# Varying an antibody Fv against an Anopheles EGF-like protein

A small, cysteine-rich fold poses an awkward chemical problem for an antibody. Much of its surface is loop, where nonpolar side chains lie among charges and exposed backbone, and a binder must bury the former without stranding the latter away from water. The target here is of this kind, an EGF-like domain-containing protein from Anopheles.

Target sequence: MFKLAVFGIVLAIISHSDAQCPDNPCGIQASCRLNSAGIPVCSCPFGYLGDPFKECVRPECVSDGDCTEFQGCRKGKCVDPCIYSCGTNAACSTKHHVPVCYCPEGSTGSPFERCDPL

Starting Fv: VH: EVQLVQSGAEVKKPGSSVKVSCKASGGNFRNSIISWVRQAPGQGLEWMGGIIPIFDITNYAQKFQGRVTITADESTSTAYMELSSLRSEDTAVYYCARADAIKDTYMIWGQGTLVTVSS VL: NFMLTQPHSVSESPGKTVTISCTRSSGSIGDGDIYWYQQRPGSAPTTVIYRNSKRASGVPDRFSGSIDSSSNSASLTISGLKTEDEADYYCQSEDFPADEIVFGGGTKLTVL

Computed backbone of the complex, before any changes:
Amino acid sequence: MFKLAVFGIVLAIISHSDAQCPDNPCGIQASCRLNSAGIPVCSCPFGYLGDPFKECVRPECVSDGDCTEFQGCRKGKCVDPCIYSCGTNAACSTKHHVPVCYCPEGSTGSPFERCDPL
Amino acid sequence: EVQLVQSGAEVKKPGSSVKVSCKASGGNFRNSIISWVRQAPGQGLEWMGGIIPIFDITNYAQKFQGRVTITADESTSTAYMELSSLRSEDTAVYYCARADAIKDTYMIWGQGTLVTVSS
Amino acid sequence: NFMLTQPHSVSESPGKTVTISCTRSSGSIGDGDIYWYQQRPGSAPTTVIYRNSKRASGVPDRFSGSIDSSSNSASLTISGLKTEDEADYYCQSEDFPADEIVFGGGTKLTVL
């Protein structure tokens, strides 16, 4: 008796919680469901990326091959990985979607960390 | 460009399951959004769910949650839709449709698969 | 969840213009992009309009799509009607909060 009623109640509660959010707090083109505690959970819907509290958009890329050879796909955007990949005073070039860090002539060190003169 | 070829018509008994295939040719299958849409006789279009094969991410309409399973096989460029616990109301033509996940484009539809559920 | 309401049928003579409406029941029509599909008898649907107003490849420019915020609706307009335009037409949008695709009920266009 109790086990059958508990299963029915749990399924109904989960379906209701997952189906609707009153006063939807989520962003543009975002989906919303209630968790088991009744708290809204925002996510980007199927095929969309972004900040679900602000805006979800269709991605620019799904893999590196969707970008030029000088860019990689990161979180649905084609970006030059040289912007954030190499260490202090290191040089970078991107080929085949990946960064190559090196210490320029006249410097030495670990190009992913830092390069020092002389 | 992209062509979708679905498996043939099926006749099923109530309570059984059906698995419809959708083979894609042309285009990049990995970048696909594959949707499944059904149409009961004399009725409109009804979205069932979809898959993005490169991420193996599925999405199901609430109405079919728990009865529908959508999968993809990248090696054969084929998506599948399985509907379980069939009822006579599930008699319909089942379509797959493909769009690109990132390009600003539109769905290309398969030819449809008639599934008849009769006792 | 919202519904997309279309007239059940419309008819018009060859050479004339017809407009098929698609009215969203709640929320704004502009919250999701609108798509239009043509389905001839016995055939699969084909896309005619995507992203509110863009024509699919091979669709004549006498087909056009538009959005009207004041009536909370989208419209498919077919000018210079031809007998081959006789078909069922469906609108479609996305319900982002529910993470679902929503179709309109469909409109049967008869060219008399």

Residues are numbered sequentially along each chain, not by an antibody convention. None of these binders has been made or assayed, so every structure and binding effect is a computed prediction. Each round applies one or two swaps to the current lead, the best design up to that point.

## Round 1: light-chain D99->T

Light-chain D99->T likely makes a poorer binder than the starting design. This CDR-L3 swap replaces a negative charge with a small, branched alcohol. Neither version has a reliable placement on the target, so no particular contact can be blamed. The start remains the current lead.

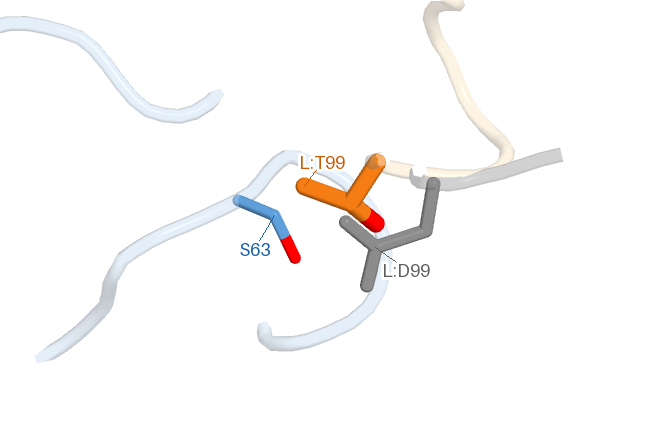
Light-chain D99->T near target S63, with the old binder laid onto the new pose, the old side chain in gray, the new one in orange and the target in blue. Each close-up shows one of several predicted models, with close polar atoms joined by dashes; the description keeps to bonds found in a majority of the models.

## Round 2: heavy-chain I33->V

The binder bearing heavy-chain I33->V is predicted to underperform the current lead. Valine keeps the branching of this CDR-H1 residue but is one carbon smaller. Lost nonpolar surface may be the cost, although both complexes are too uncertain to confirm it. Isoleucine stays.

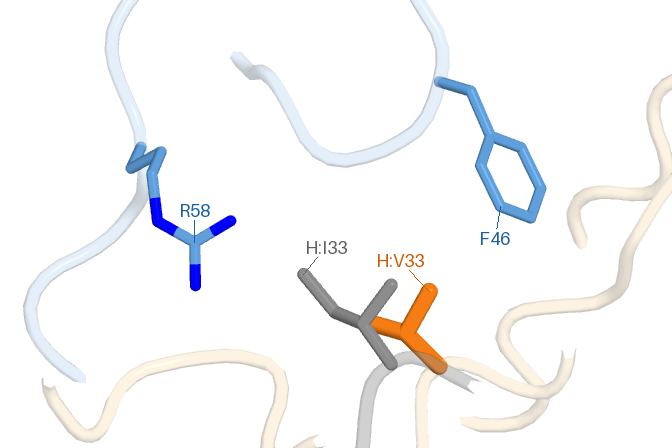
Heavy-chain I33->V, shown with target F46 and R58.

## Round 3: light-chain D99->F

As a result of light-chain D99->F, predicted affinity decreases. An aromatic ring offers far more surface for burial than aspartate, but gives up the charge and the side-chain hydrogen bonding. The binding geometry remains unresolved, and the swap is dropped.

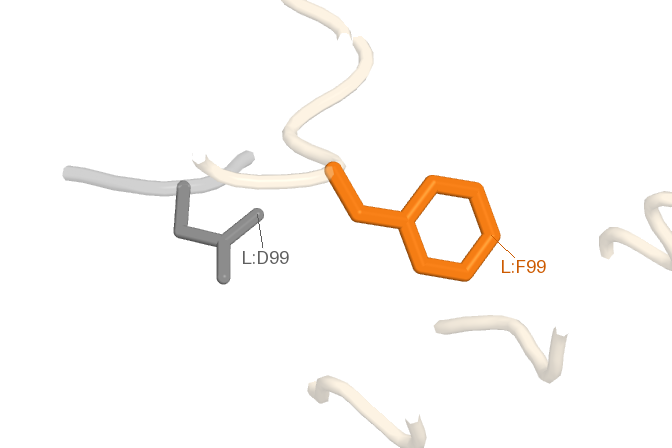
Light-chain D99->F, with the old binder laid onto the new pose and no target residue near enough to draw.

## Round 4: heavy-chain N31->W/I102->N

For the heavy-chain N31->W/I102->N variant, computed affinity falls relative to the current lead. CDR-H1 gains a bulky ring, while CDR-H3 trades a hydrocarbon side chain for an amide. With two simultaneous changes and no dependable complex, the loss cannot be assigned to either. Neither is kept.

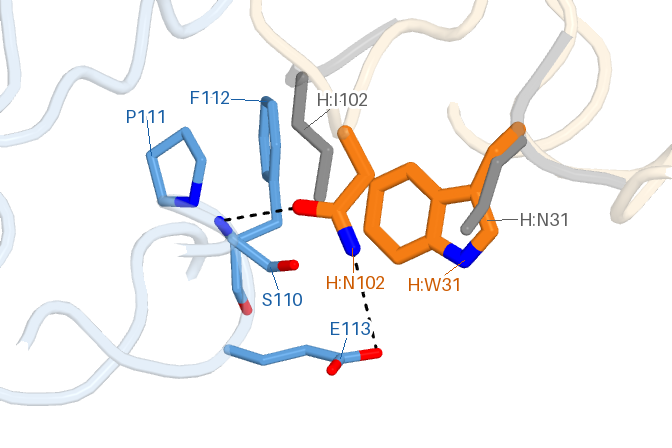
Heavy-chain N31->W/I102->N with target S110, P111, F112 and E113, the old binder superimposed on the new pose.

## Round 5: light-chain D99->I

Following light-chain D99->I, binding is expected to be reduced. There are again no trustworthy contacts to compare. However, three uncharged replacements of differing size have now lost to aspartate, which suggests that the carboxylate itself is useful. The current lead keeps it.

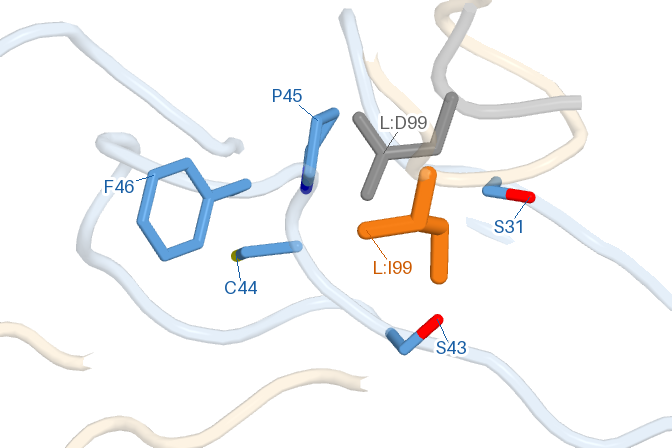
Light-chain D99->I, shown with target S31, S43, C44, P45 and F46.

## Round 6: light-chain F96->V

With light-chain F96->V, the Fv is likely a poorer binder than the current lead. CDR-L3 loses a broad, flat ring in exchange for a short aliphatic group. Neither model settles convincingly on the target, leaving the structural cause open. The starting design still leads.

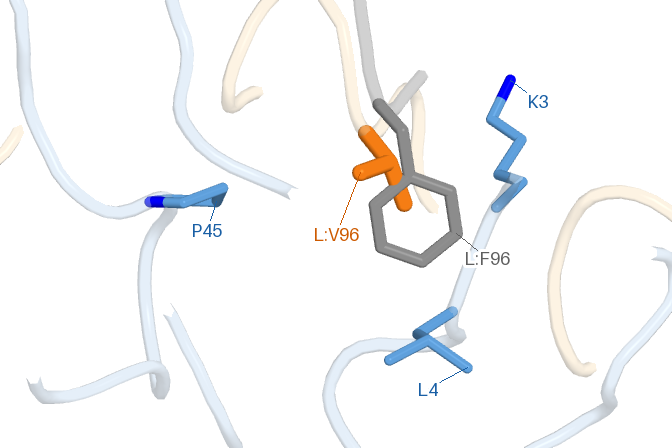
Light-chain F96->V with target K3, L4 and P45, the old binder superimposed on the new pose.

## Round 7: heavy-chain F55->W

The binder bearing heavy-chain F55->W is predicted to outperform the current lead. With phenylalanine at this CDR-H2 position, the Fv has no well-defined placement. With tryptophan it does, and the new ring rests against target L49, P59 and V62.

All three partners are nonpolar. The larger indole plausibly spans them better than a phenyl ring can, burying enough surface to anchor one orientation. This variant becomes the current lead.

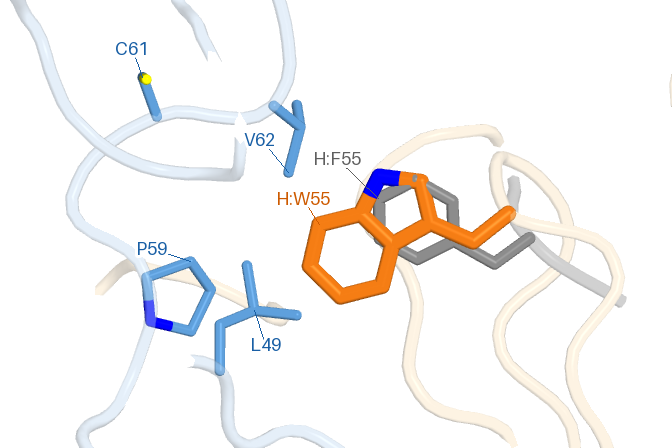
Heavy-chain F55->W, shown with target L49, P59, C61 and V62.

## Round 8: light-chain F96->V

As a result of light-chain F96->V, now made alongside heavy-chain W55, predicted affinity decreases sharply. In the current lead, the phenyl ring lies against target Q29, P45 and Y48. With valine, the complex can no longer be modelled with confidence.

Aromatic rings pair well with proline and tyrosine, so this residue may be a second anchor whose loss the heavy-chain tryptophan cannot offset. Phenylalanine is retained.

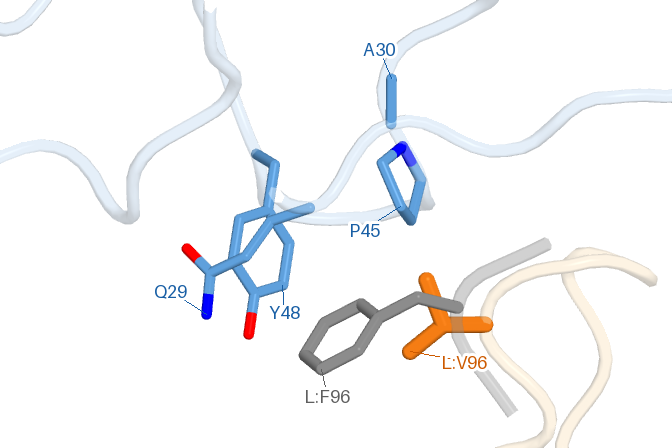
Light-chain F96->V, shown with target Q29, A30, P45 and Y48.

## Round 9: heavy-chain N31->K

For the heavy-chain N31->K variant, computed affinity rises relative to the current lead. The CDR-H1 asparagine only grazes target V62. Lysine packs against that valine, donates a hydrogen bond to target S63 and forms a salt bridge with target D66.

Lysine seems suited to a spot where a nonpolar patch borders an acid, since its hydrocarbon stem can cover one while its charged tip reaches the other. The predicted gain comes even though heavy-chain I102 loses contact with target P59. The swap is carried forward.

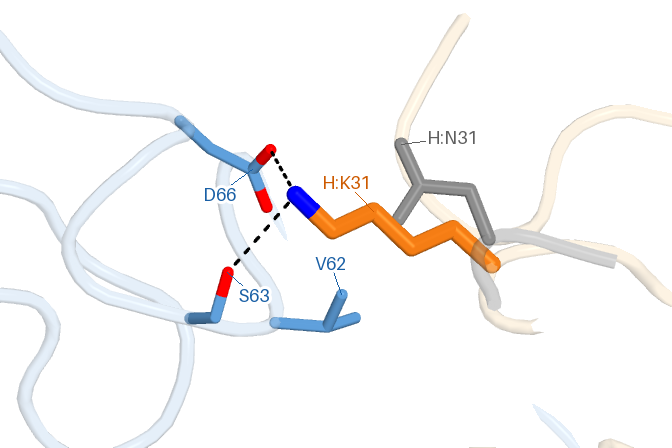
Heavy-chain N31->K, shown with target V62, S63 and D66.

## Round 10: heavy-chain I57->T

Following heavy-chain I57->T, modelled binding is essentially unaltered. Isoleucine in CDR-H2 presses against target F46, whereas threonine hardly reaches it. This contact apparently contributes little on its own. With no clear gain, the current lead keeps isoleucine.

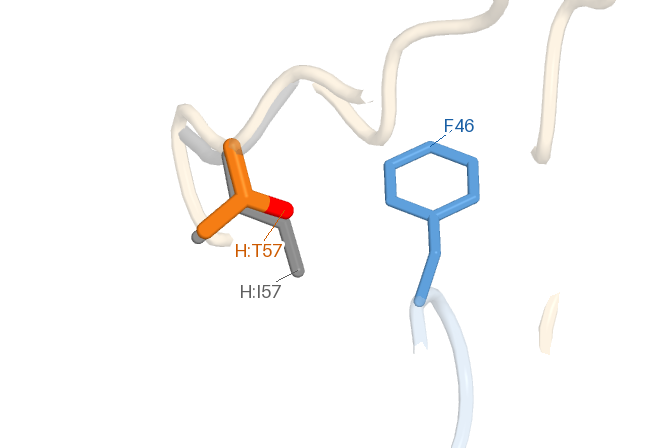
Heavy-chain I57->T, shown with target F46.

## Round 11: light-chain F96->T

Light-chain F96->T likely gives a far poorer binder than the current lead. Phenylalanine here contacts target Q29 and Y48, while threonine contacts target Q29 and P45. The Fv also shifts, so that heavy-chain I102 regains target P59 and heavy-chain K31 loses its hydrogen bond to target S63.

Valine and threonine differ in polarity but are both small and branched, and both fare badly. The likely requirement is the ring's size and shape, including its reach to target Y48. The swap is discarded.

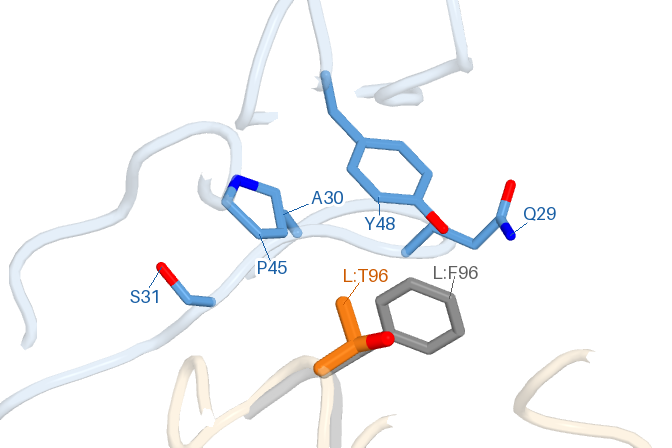
Light-chain F96->T, shown with target Q29, A30, S31, P45 and Y48.

## Round 12: heavy-chain G50->M / light-chain P97->S

The binder bearing heavy-chain G50->M / light-chain P97->S is predicted to underperform the current lead by a wide margin. Beforehand, the CDR-H2 glycine just brushes target F46, and the CDR-L3 proline shares a backbone-to-backbone hydrogen bond with target C32. Afterward, no reliable binding geometry remains.

Methionine may crowd the space beside target F46. Serine could in principle keep the backbone bond, but may loosen a loop that proline holds in shape. The two effects cannot be separated here, and both swaps are dropped.

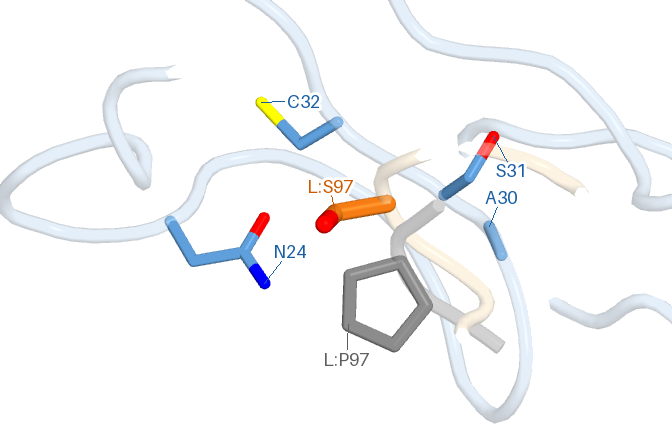
Light-chain P97->S, shown with target N24, A30, S31 and C32.

## Round 13: heavy-chain A101->L / light-chain E94->M

As a result of heavy-chain A101->L / light-chain E94->M, predicted affinity increases. In CDR-H3, leucine preserves alanine's backbone hydrogen bond to target R58 and adds packing against target P59 and V62. In CDR-L3, glutamate's hydrogen bond and packing with target Y48 disappear, and methionine only skims target P45. Heavy-chain K31 also loses its bond to target S63.

Fuller burial of the nonpolar patch may outweigh these losses, or removing a partly buried charge may itself help. Neither swap is tried alone, so neither can claim the credit. Both enter the current lead.

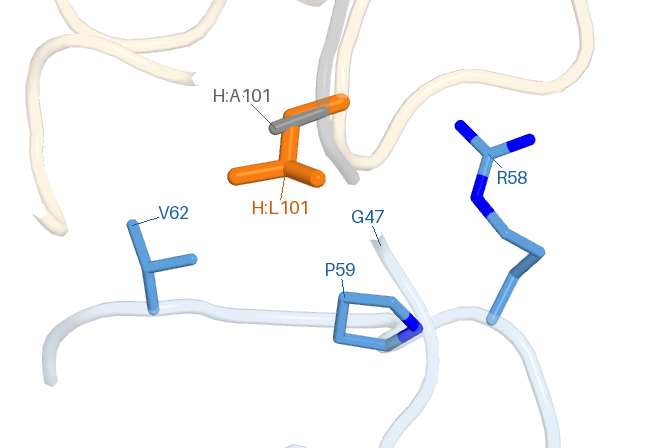
Heavy-chain A101->L, shown with target G47, R58, P59 and V62.

## Round 14: heavy-chain I57->T/I102->V

For the heavy-chain I57->T/I102->V variant, computed affinity stays about level with the current lead. Threonine again makes only marginal contact with target F46. In CDR-H3, isoleucine touches target P59, E60, C61, V62 and D66, of which valine keeps only C61 and V62.

Meanwhile, heavy-chain K31 recovers its hydrogen bond to target S63. That may compensate, or the lost contacts may simply be worth little. The current lead is unchanged.

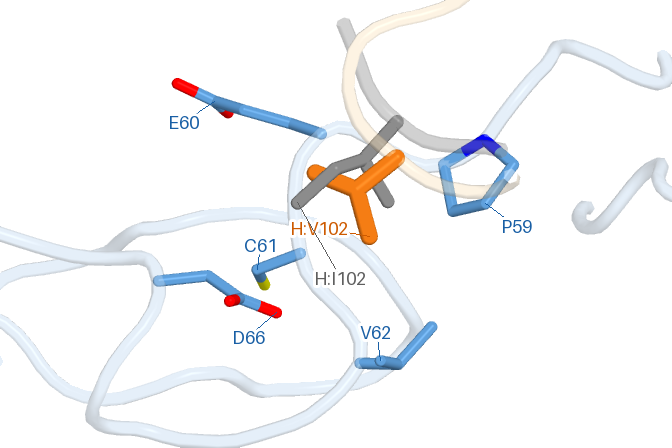
Heavy-chain I102->V, shown with target P59, E60, C61, V62 and D66.

## The final design: heavy-chain N31->K/F55->W/A101->L / light-chain E94->M

The best design overall is the one from round 13. It is predicted to bind far better than the start, although its modelled interface carries only moderate confidence.

Final Fv: VH: EVQLVQSGAEVKKPGSSVKVSCKASGGNFRKSIISWVRQAPGQGLEWMGGIIPIWDITNYAQKFQGRVTITADESTSTAYMELSSLRSEDTAVYYCARADLIKDTYMIWGQGTLVTVSS VL: NFMLTQPHSVSESPGKTVTISCTRSSGSIGDGDIYWYQQRPGSAPTTVIYRNSKRASGVPDRFSGSIDSSSNSASLTISGLKTEDEADYYCQSMDFPADEIVFGGGTKLTVL

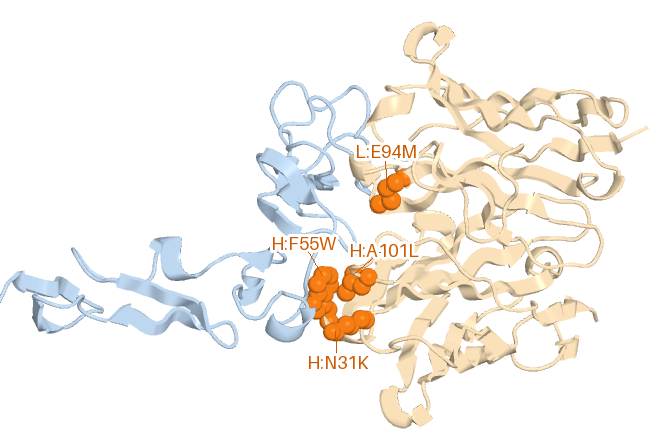
The whole final complex, with the target in pale blue, the binder in pale orange and the side chains that differ from the start as orange spheres.

## What this target wants from a binder

The predictions favor two aromatic anchors. One is tryptophan at heavy-chain 55, covering target L49, P59 and V62. The other is phenylalanine at light-chain 96, against target Q29, P45 and Y48.

Around the first, they favor a long, positive side chain at heavy-chain 31 to reach target D66, and leucine at heavy-chain 101, which is supported only in combination with methionine at light-chain 94. Near the second, they prefer aspartate at light-chain 99, which in the final model touches target P45 and hydrogen-bonds to the backbone of target F46. Heavy-chain I33, I52, I57 and N59 all pack around that same target phenylalanine.

Threonine at heavy-chain 57 appears tolerable, alone or with valine at heavy-chain 102, so not every visible contact is essential. The predictions argue against small side chains at light-chain 96, uncharged replacements at light-chain 99 and shortening heavy-chain I33. They also disfavor the pairs heavy-chain N31->W/I102->N and, strongly, heavy-chain G50->M / light-chain P97->S.